Substitutions in a helical minibinder against a protein tyrosine phosphatase

The surface that the minibinder covered on this protein tyrosine phosphatase consisted mostly of loops, with a few helical residues alongside. It presented tyrosine rings, small polar side chains and charges of both signs.

The target sequence: MTKVLFVCLGNICRSPMAEGLLKKMVAEDGQSDRFLIDSAATSTYEVGRSPHKGTKKILENENVDTSQMIARQITEEDFQRFDWIIGMDQSNVEDLQRMAPTDAQHKIHLFLSRVPGKETQNVPDPYYTDNFDETYQLLTEGLKYWMQEWKKDK

The starting binder sequence: MPEFETAEEYLAYIEENGLDPAELEAEYRASDARRAGMSVEELAAFFETPSGREAEFLYLLVRAIEHERLRRRAAQ

Backbone model:
């Protein structure tokens, strides 16, 4: 089983979008039983809220149900439970590195790190730009490469 | 505390008031850490207090700082 946690600052824009898109991809491949997929925030400020309306719109167009998605902060248990803890930008990765115990540091990755030519690039935060389509396109691209990695690991 | 709609407005506030982005980010992390372990209900109640509104303003400043970093990196 592959256990993946997507992380961004507030858990309302980027990380729930990645969670929803990956859940759709594995379900379409008949692989839902082989994945545990969730998302979380580094911060407390949005805890308890549903995804941003822009993220909801993207996921609804993809026929992904968002009604059970609730923003939450990453926990100590998350660092033990998940195999892959994926930050959307370098600030997320740095925060995760500060929070994680030593034996979980190797689990922390930058989302675009598997995309050739974009390995150090951040997934843009649409919170201020309102450009959810750009975020969606980069997430869709990156998830293709992540799935290649996880199929290799079985 | 002012309520703005854009990152540019928050960044202008930082500059006009001589605030240091690194100090704001450090204060943000310390403030957020103090709320570790609080329930959803406790967090909701906190953010309605004057101290909670100050913490939220700090969060919005930090979000604007991160937005500007990403914008500058994309322009390189």
């Amino acid at each position: 089983m592959t256990k993946v946690l997507f992380v961004c600052l507030g858990n309302i824009c980027r990380s729930p979008m990645a969670e929803g898109l990956l859940k759709k991809m594995v379900a379409e491949d008949g692989q839902s039983d082989r994945f545990l997929i969730d998302s979380a925030a580094t911060s407390t400020y949005e805890v308890g809220r549903s995804p941003h309306k822009g993220t909801k719109k993207i996921l609804e167009n993809e026929n992904v149900d968002t009604s059970q998605m609730i923003a939450r902060q990453i926990t100590e248990e998350d660092f033990q439970r998940f195999d892959w803890i994926i930050g959307m930008d370098q600030s997320n990765v740095e925060d995760l590195q500060r929070m994680a115990p030593t034996d979980a540091q190797h689990k922390i990755h930058l989302f675009l790190s598997r995309v050739p030519g974009k390995e150090t690039q951040n997934v843009p935060d649409p919170y201020y730009t309102d450009n959810f389509d750009e975020t969606y396109q980069l997430l869709t691209e990156g998830l293709k490469y992540w799935m290649q990695e996880w199929k290799k690991d079985k | 505390m002012p309520e703005f709609e854009t990152a540019e407005e928050y960044l202008a506030y930082i500059e006009e008031n001589g605030l240091d982005p690194a100090e704001l980010e450090a204060e943000y992390r310390a403030s957020d850490a103090r709320r570790a372990g609080m329930s959803v209900e406790e967090l909701a109640a906190f953010f309605e207090t004057p101290s909670g509104r100050e913490a939220e303003f700090l969060y919005l400043l930090v979000r604007a700082i991160e937005h500007e970093r990403l914008r500058r990196r994309a322009a390189q």

All structures and outcomes were computed, not measured, with each effect judged by comparing predicted interfaces. Each trial made substitutions in the parent, meaning the best design up to that point.

The first trial combined L43F and E56A. The binder's L43, in helix 3, had rested against target T44 and V47, while E56, in helix 4, had only grazed target Y45 and R49. The variant was predicted to be a weaker hit than the parent and was dropped. It could not be placed reliably on the target, so its contacts were unknown. The larger ring may have fitted poorly, but either substitution could have been responsible.

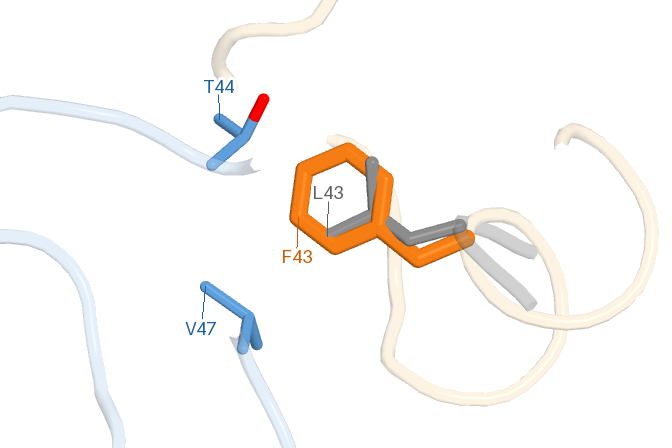
L43F laid onto the parent's pose near target T44 and V47, with the old side chain gray, the new one orange and target residues blue. Throughout, dashed lines are the polar contacts of just the one model drawn; a bond that most other predictions lack is treated as absent in the text.

Y59F removed the hydroxyl from a helix 4 tyrosine that lay against target L9, Y45 and E46 and hydrogen-bonded to E46. Predicted binding strength seemed level with the parent's, and Y59 stayed. The phenylalanine still met L9 and Y45 but lost E46, which formed a salt bridge with binder R63 instead. That exchange may have covered the loss.

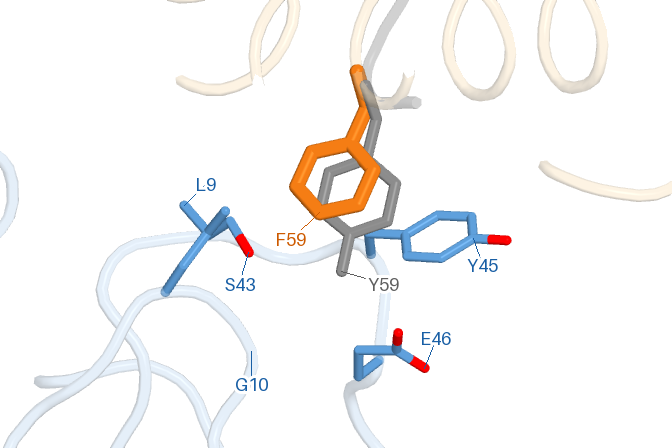
Y59F with target L9, Y45 and E46.

L70D put an acid in helix 4, where leucine had made only glancing contact with target D89, N122 and D125. Introducing it was predicted to improve binding, and the variant became the parent. The aspartate hydrogen-bonded to N122, which may have helped at this polar spot, although it also sat near the like charge of D89.

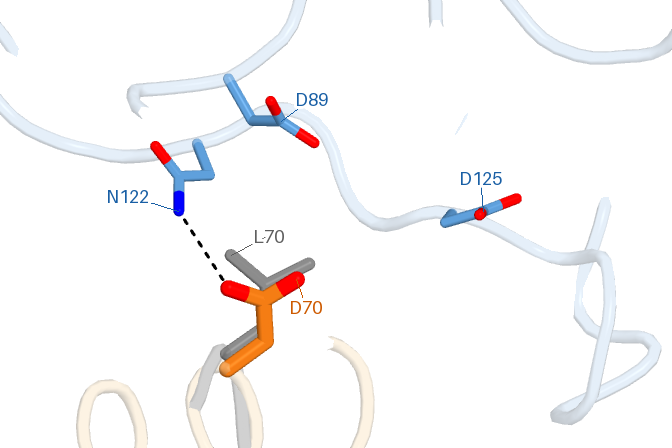
L70D with target D89, N122 and D125.

V40I enlarged a helix 3 residue that had just brushed target V47 and G48. Here the substitution kept predicted binding steady and was not adopted. Isoleucine reached G48 more fully, but this small contact apparently added little.

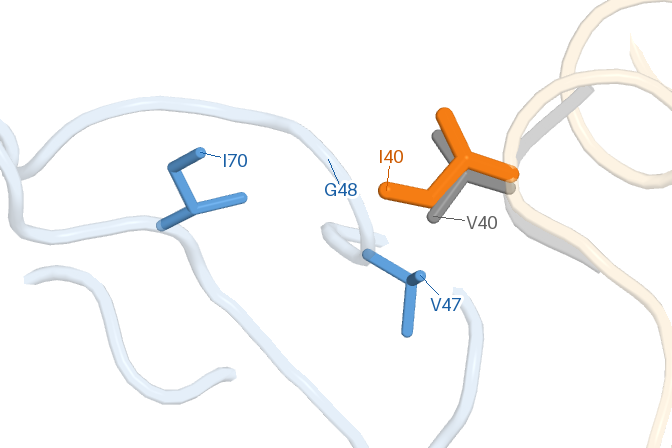
V40I with target V47 and G48.

D32Y replaced a helix 2 aspartate that nestled against target S43, T44 and Y45 and hydrogen-bonded to T44, including its backbone. The variant was predicted to be a far weaker hit than the parent and was discarded. No dependable binding arrangement emerged. A bulky tyrosine probably could neither fit so close to the loop nor reproduce the carboxylate's hydrogen bonds.

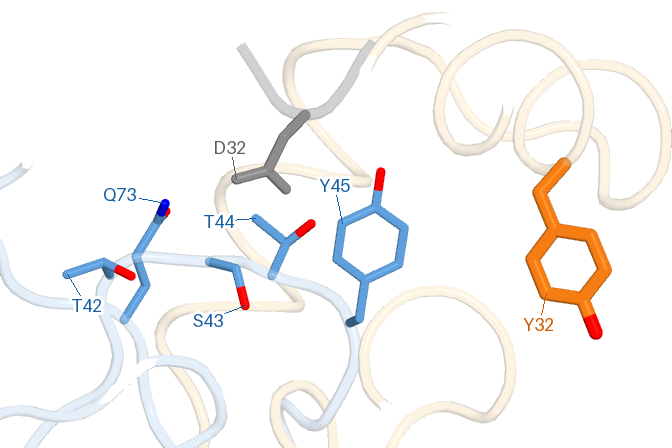
D32Y laid onto the parent's pose near target S43, T44 and Y45.

The next trial paired Y59W with D70Q. Binder Y59 had contacted target L9, Y45 and E46, and D70 had bonded to target N122 while lying near D89. Predicted binding strength seemed lower than the parent's, so neither was kept. Tryptophan retained L9 and Y45 but gave up E46, again to binder R63, and glutamine bonded to D89 and the D125 backbone. Binder Y10 and L60 lost their packing against target Y128 and Y127, and binder E56 lost a salt bridge to target R49. The larger side chains may have shifted the interface, though their effects could not be separated.

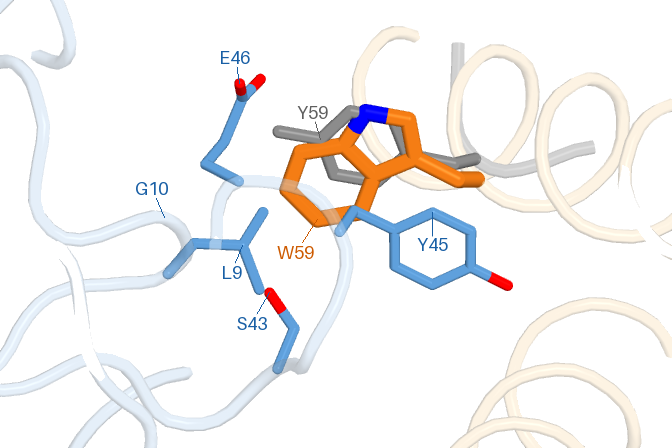
Y59W with target L9, Y45 and E46.

L60R changed a helix 4 leucine that leaned on target Y127 and hydrogen-bonded through its backbone to Y128. With arginine there, binding was expected to improve, and the substitution was carried forward. The backbone bond survived, but the Y127 packing did not. Farther off, binder Y28 gained a backbone hydrogen bond with target Y45, and binder R35 settled against target T44. The local contacts did not explain the gain, though positive charge may have suited a region containing the target's acidic D125.

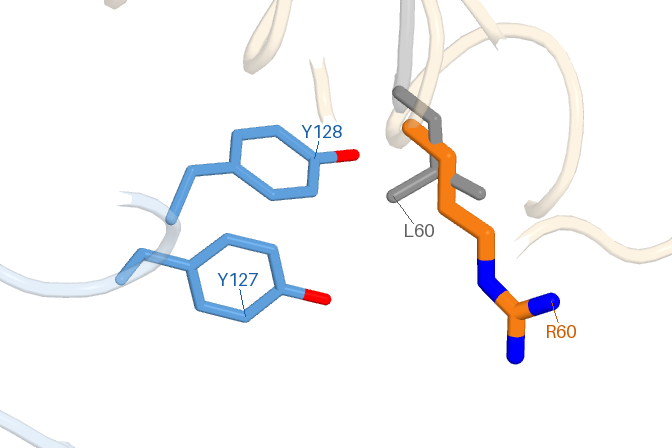
L60R with target Y127 and Y128.

E56K and E66K reversed two charges in helix 4. In this parent, E56 formed a salt bridge with target R49, and E66 scarcely reached target S91. Here the pair raised predicted binding, and both entered the parent. K66 hydrogen-bonded to S91 and formed a salt bridge with target D95, while K56 lay against target Y45 but faced the like charge of R49. The new pairing with D95 was a plausible source of the gain, but neither lysine was tested alone.

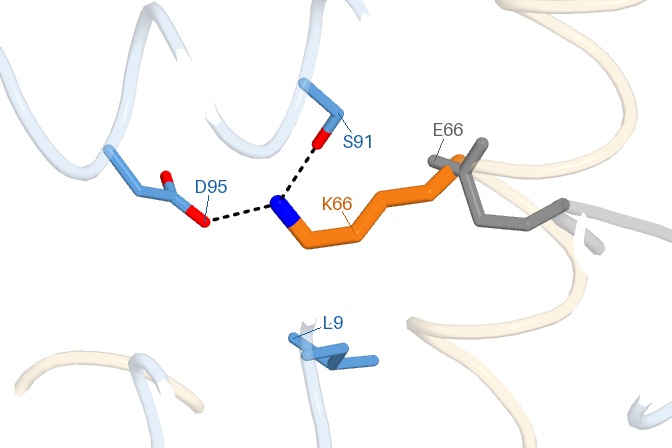
E66K with target L9, S91 and D95.

A36S and F47R came next. The binder's A36, in a loop, had no consistent target contact, and its F47, in helix 3, rested on target Y45. The variant was predicted to be a stronger hit and replaced the parent. S36 hydrogen-bonded to target Q73. R47 kept the contact with Y45 and bonded to the backbone of target Y45 and V47, despite the nearby positive R49. Binder Y28 and R60 gained hydrogen bonds to target S43 and Y127, respectively, while binder Y28, D32 and R35 lost contacts with Y45. Together, the substitutions probably benefited from satisfying exposed polar groups on the target's loops.

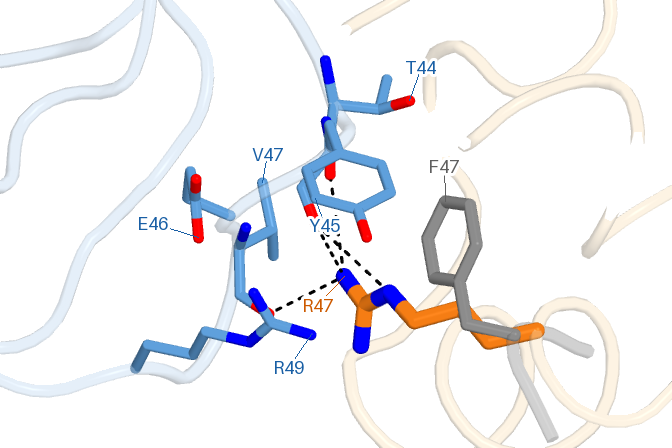
F47R with target Y45, V47 and R49.

D32V and S36G stripped polar groups from the same region, where binder D32 had packed against target S43 and T44 and bonded to T44, and S36 had bonded to target Q73. Predicted binding strength seemed lower than the parent's, and both original residues stayed. Valine retained only S43, glycine hardly reached Q73, and binder Y28 lost its bond to S43. The missing hydrogen bonds were the likely cost, though each substitution's share was unknown.

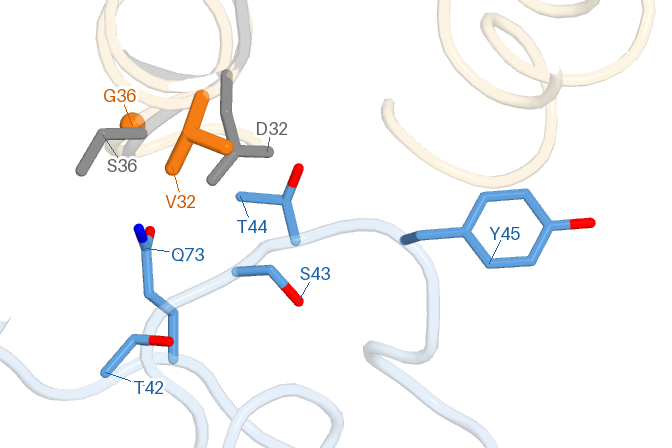
D32V and S36G with target S43, T44 and Q73.

H67Y altered a helix 4 histidine that by then only skimmed target Y128 and T129. With this substitution, binding was expected to stay about the same, and the parent was retained. Tyrosine lay against T129, a contact that seemed insufficient by itself.

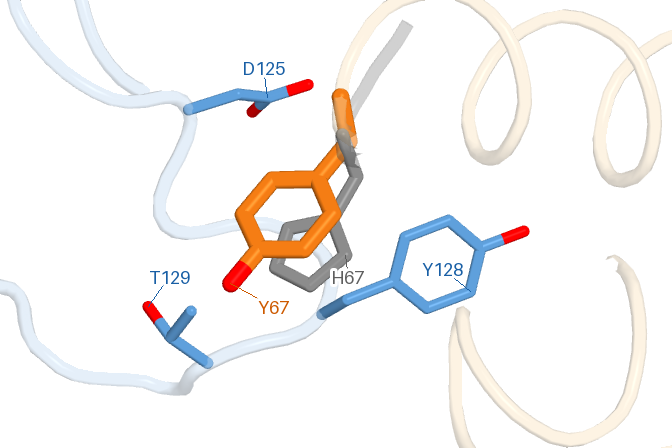
H67Y with target Y128 and T129.

D70N neutralized the binder aspartate that touched and hydrogen-bonded to target N122 near the negative D89. Here the substitution left predicted binding steady and was not taken up. Asparagine bonded to D89, made a backbone bond with N122 and packed against both. Relieving the apparent repulsion brought no clear benefit, suggesting that charge mattered little at this position.

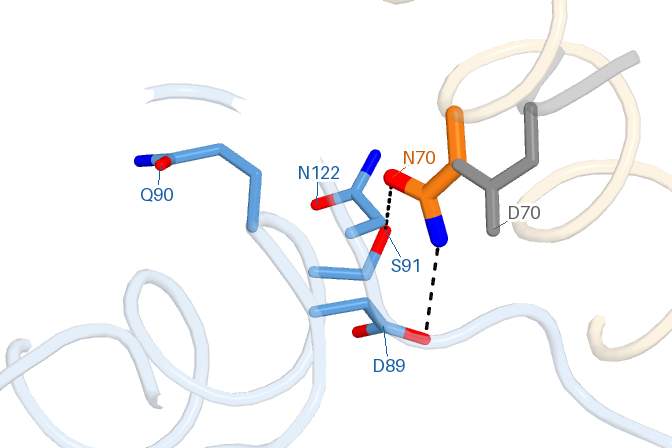
D70N with target D89 and N122.

R63D reversed the charge of a helix 4 arginine that lay against target L9 and Y127 and formed a salt bridge with D125, close to target R14. The variant was predicted to be a far weaker hit than the parent and was set aside. Aspartate touched L9 and bonded to target Y128, but it now confronted D125 with a like charge. Binder Y59 also lost target E46, and binder Y10 lost Y128. Turning an attraction into a repulsion probably unsettled the surrounding interface.

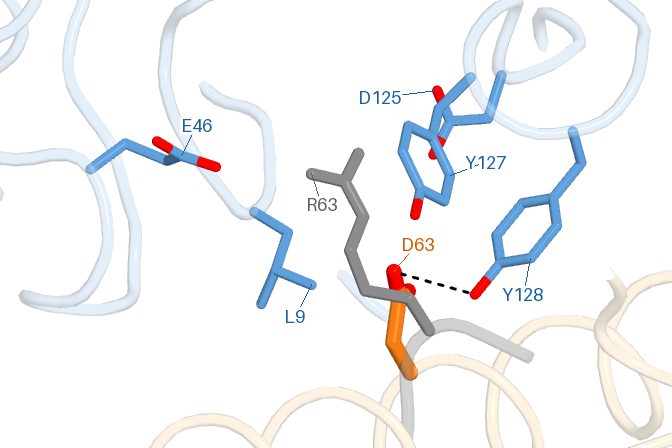
R63D with target L9, D125, Y127 and Y128.

R60E and A64K were made together in helix 4. R60 had hydrogen-bonded to target Y127 and, through its backbone, to Y128, while A64 sat against Y128. Predicted binding strength seemed far lower than the parent's, and neither was retained. E60 kept only the backbone bond. K64 still touched Y128, but binder A7 and Y10 no longer did. An acid may have been unwelcome at position 60, or lysine may have crowded helix 1 away from Y128, and the trial could not distinguish these explanations.

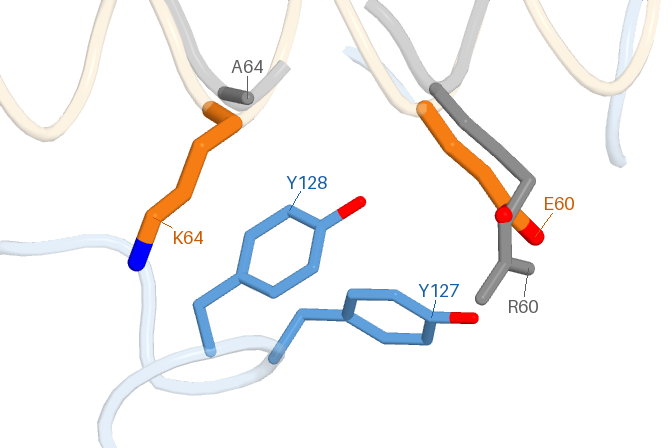
R60E and A64K with target Y127 and Y128.

E5D shortened an acidic residue in a loop near the binder's N-terminus, which had marginal contact with target Y128. Binding was expected to stay about the same with it, so E5 remained. Aspartate was equally peripheral, which probably explained the indifference.

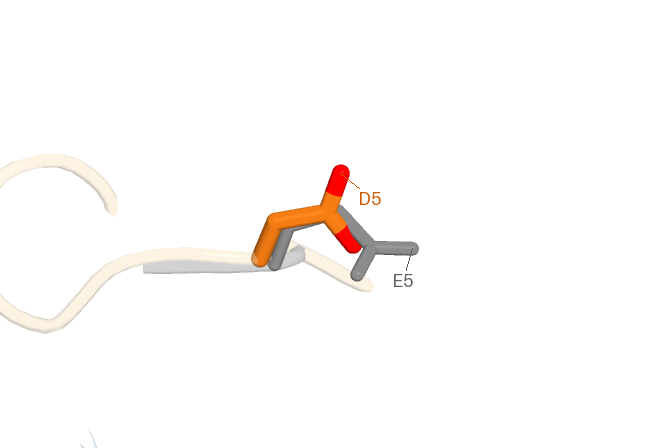
E5D, with no target residue close enough to be drawn.

Y28F was then combined with H67Y. Binder Y28, in helix 2, had hydrogen-bonded to target S43, and H67 had lightly touched target Y128 and T129. Here the pair raised predicted binding, and both were carried forward. F28 packed against S43 and Y67 against T129. Binder R63 gained contact with Y128, binder R47 with target R49, and binder R69 replaced K66 in bonding to target S91. Since H67Y alone had made little difference to the same parent, the gain probably required Y28F, either alone or in partnership with Y67.

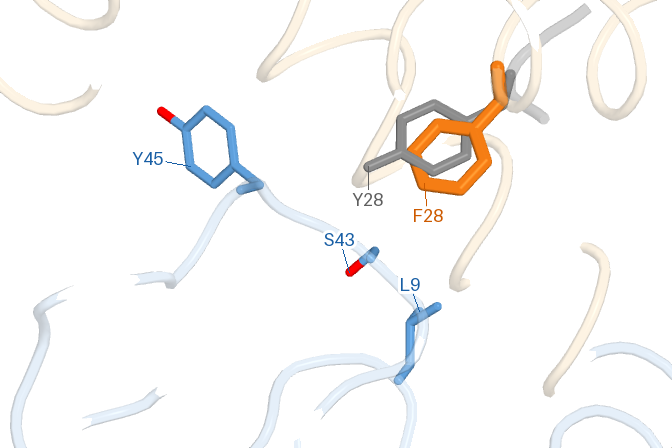
Y28F with target L9, S43 and Y45.

D70L restored the starting leucine. In this parent, D70 packed against target D89 and N122, hydrogen-bonded to S91 and made a backbone bond with N122. The variant was predicted to be a comparable hit, and D70 stayed. Leucine touched only D89, while the binder's bond to S91 passed from R69 back to K66. The aspartate's earlier advantage therefore seemed to depend on the rest of the design.

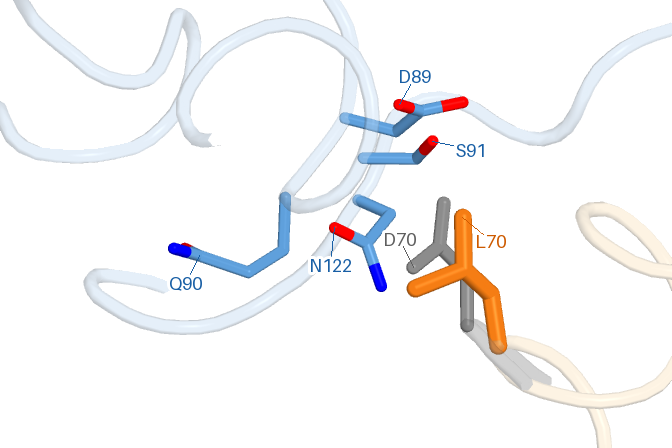
D70L with target D89, S91 and N122.

The best design overall carried Y28F, A36S, F47R, E56K, L60R, E66K, H67Y and L70D. It was predicted to bind far better than the starting design, with a confidently modelled interface.

Its sequence: MPEFETAEEYLAYIEENGLDPAELEAEFRASDARRSGMSVEELAAFRETPSGREAKFLYRLVRAIKYERDRRRAAQ

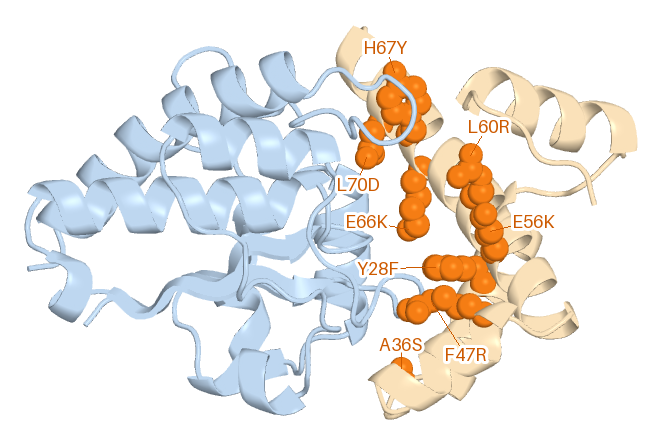
The final complex, with the target pale blue, the binder pale orange and the side chains that differ from the start as orange spheres.

For this target, the predictions favored a small hydrogen-bonding residue at binder position 32, with aspartate engaging target T44, and a long positive side chain at 63, with arginine pairing with target D125. They also favored arginine at 60 beside target Y127 and Y128, and tyrosine or phenylalanine at 59 against target L9 and Y45. Further support came from paired substitutions: serine at 36 with arginine at 47 to bond to target Q73 and the loop backbone, lysines at 56 and 66 facing target Y45 and D95, and aromatic rings at 28 and 67 against target S43 and T129.

Binder positions 5 and 40 tolerated conservative substitutions, and position 70 accepted aspartate, asparagine or leucine in the later parents. The predictions argued most strongly against a bulky ring at 32, an acid at 63, and an acid at 60 combined with lysine at 64. They also disfavored removing the polar groups at 32 and 36 together, and the pairs L43F with E56A and Y59W with D70Q.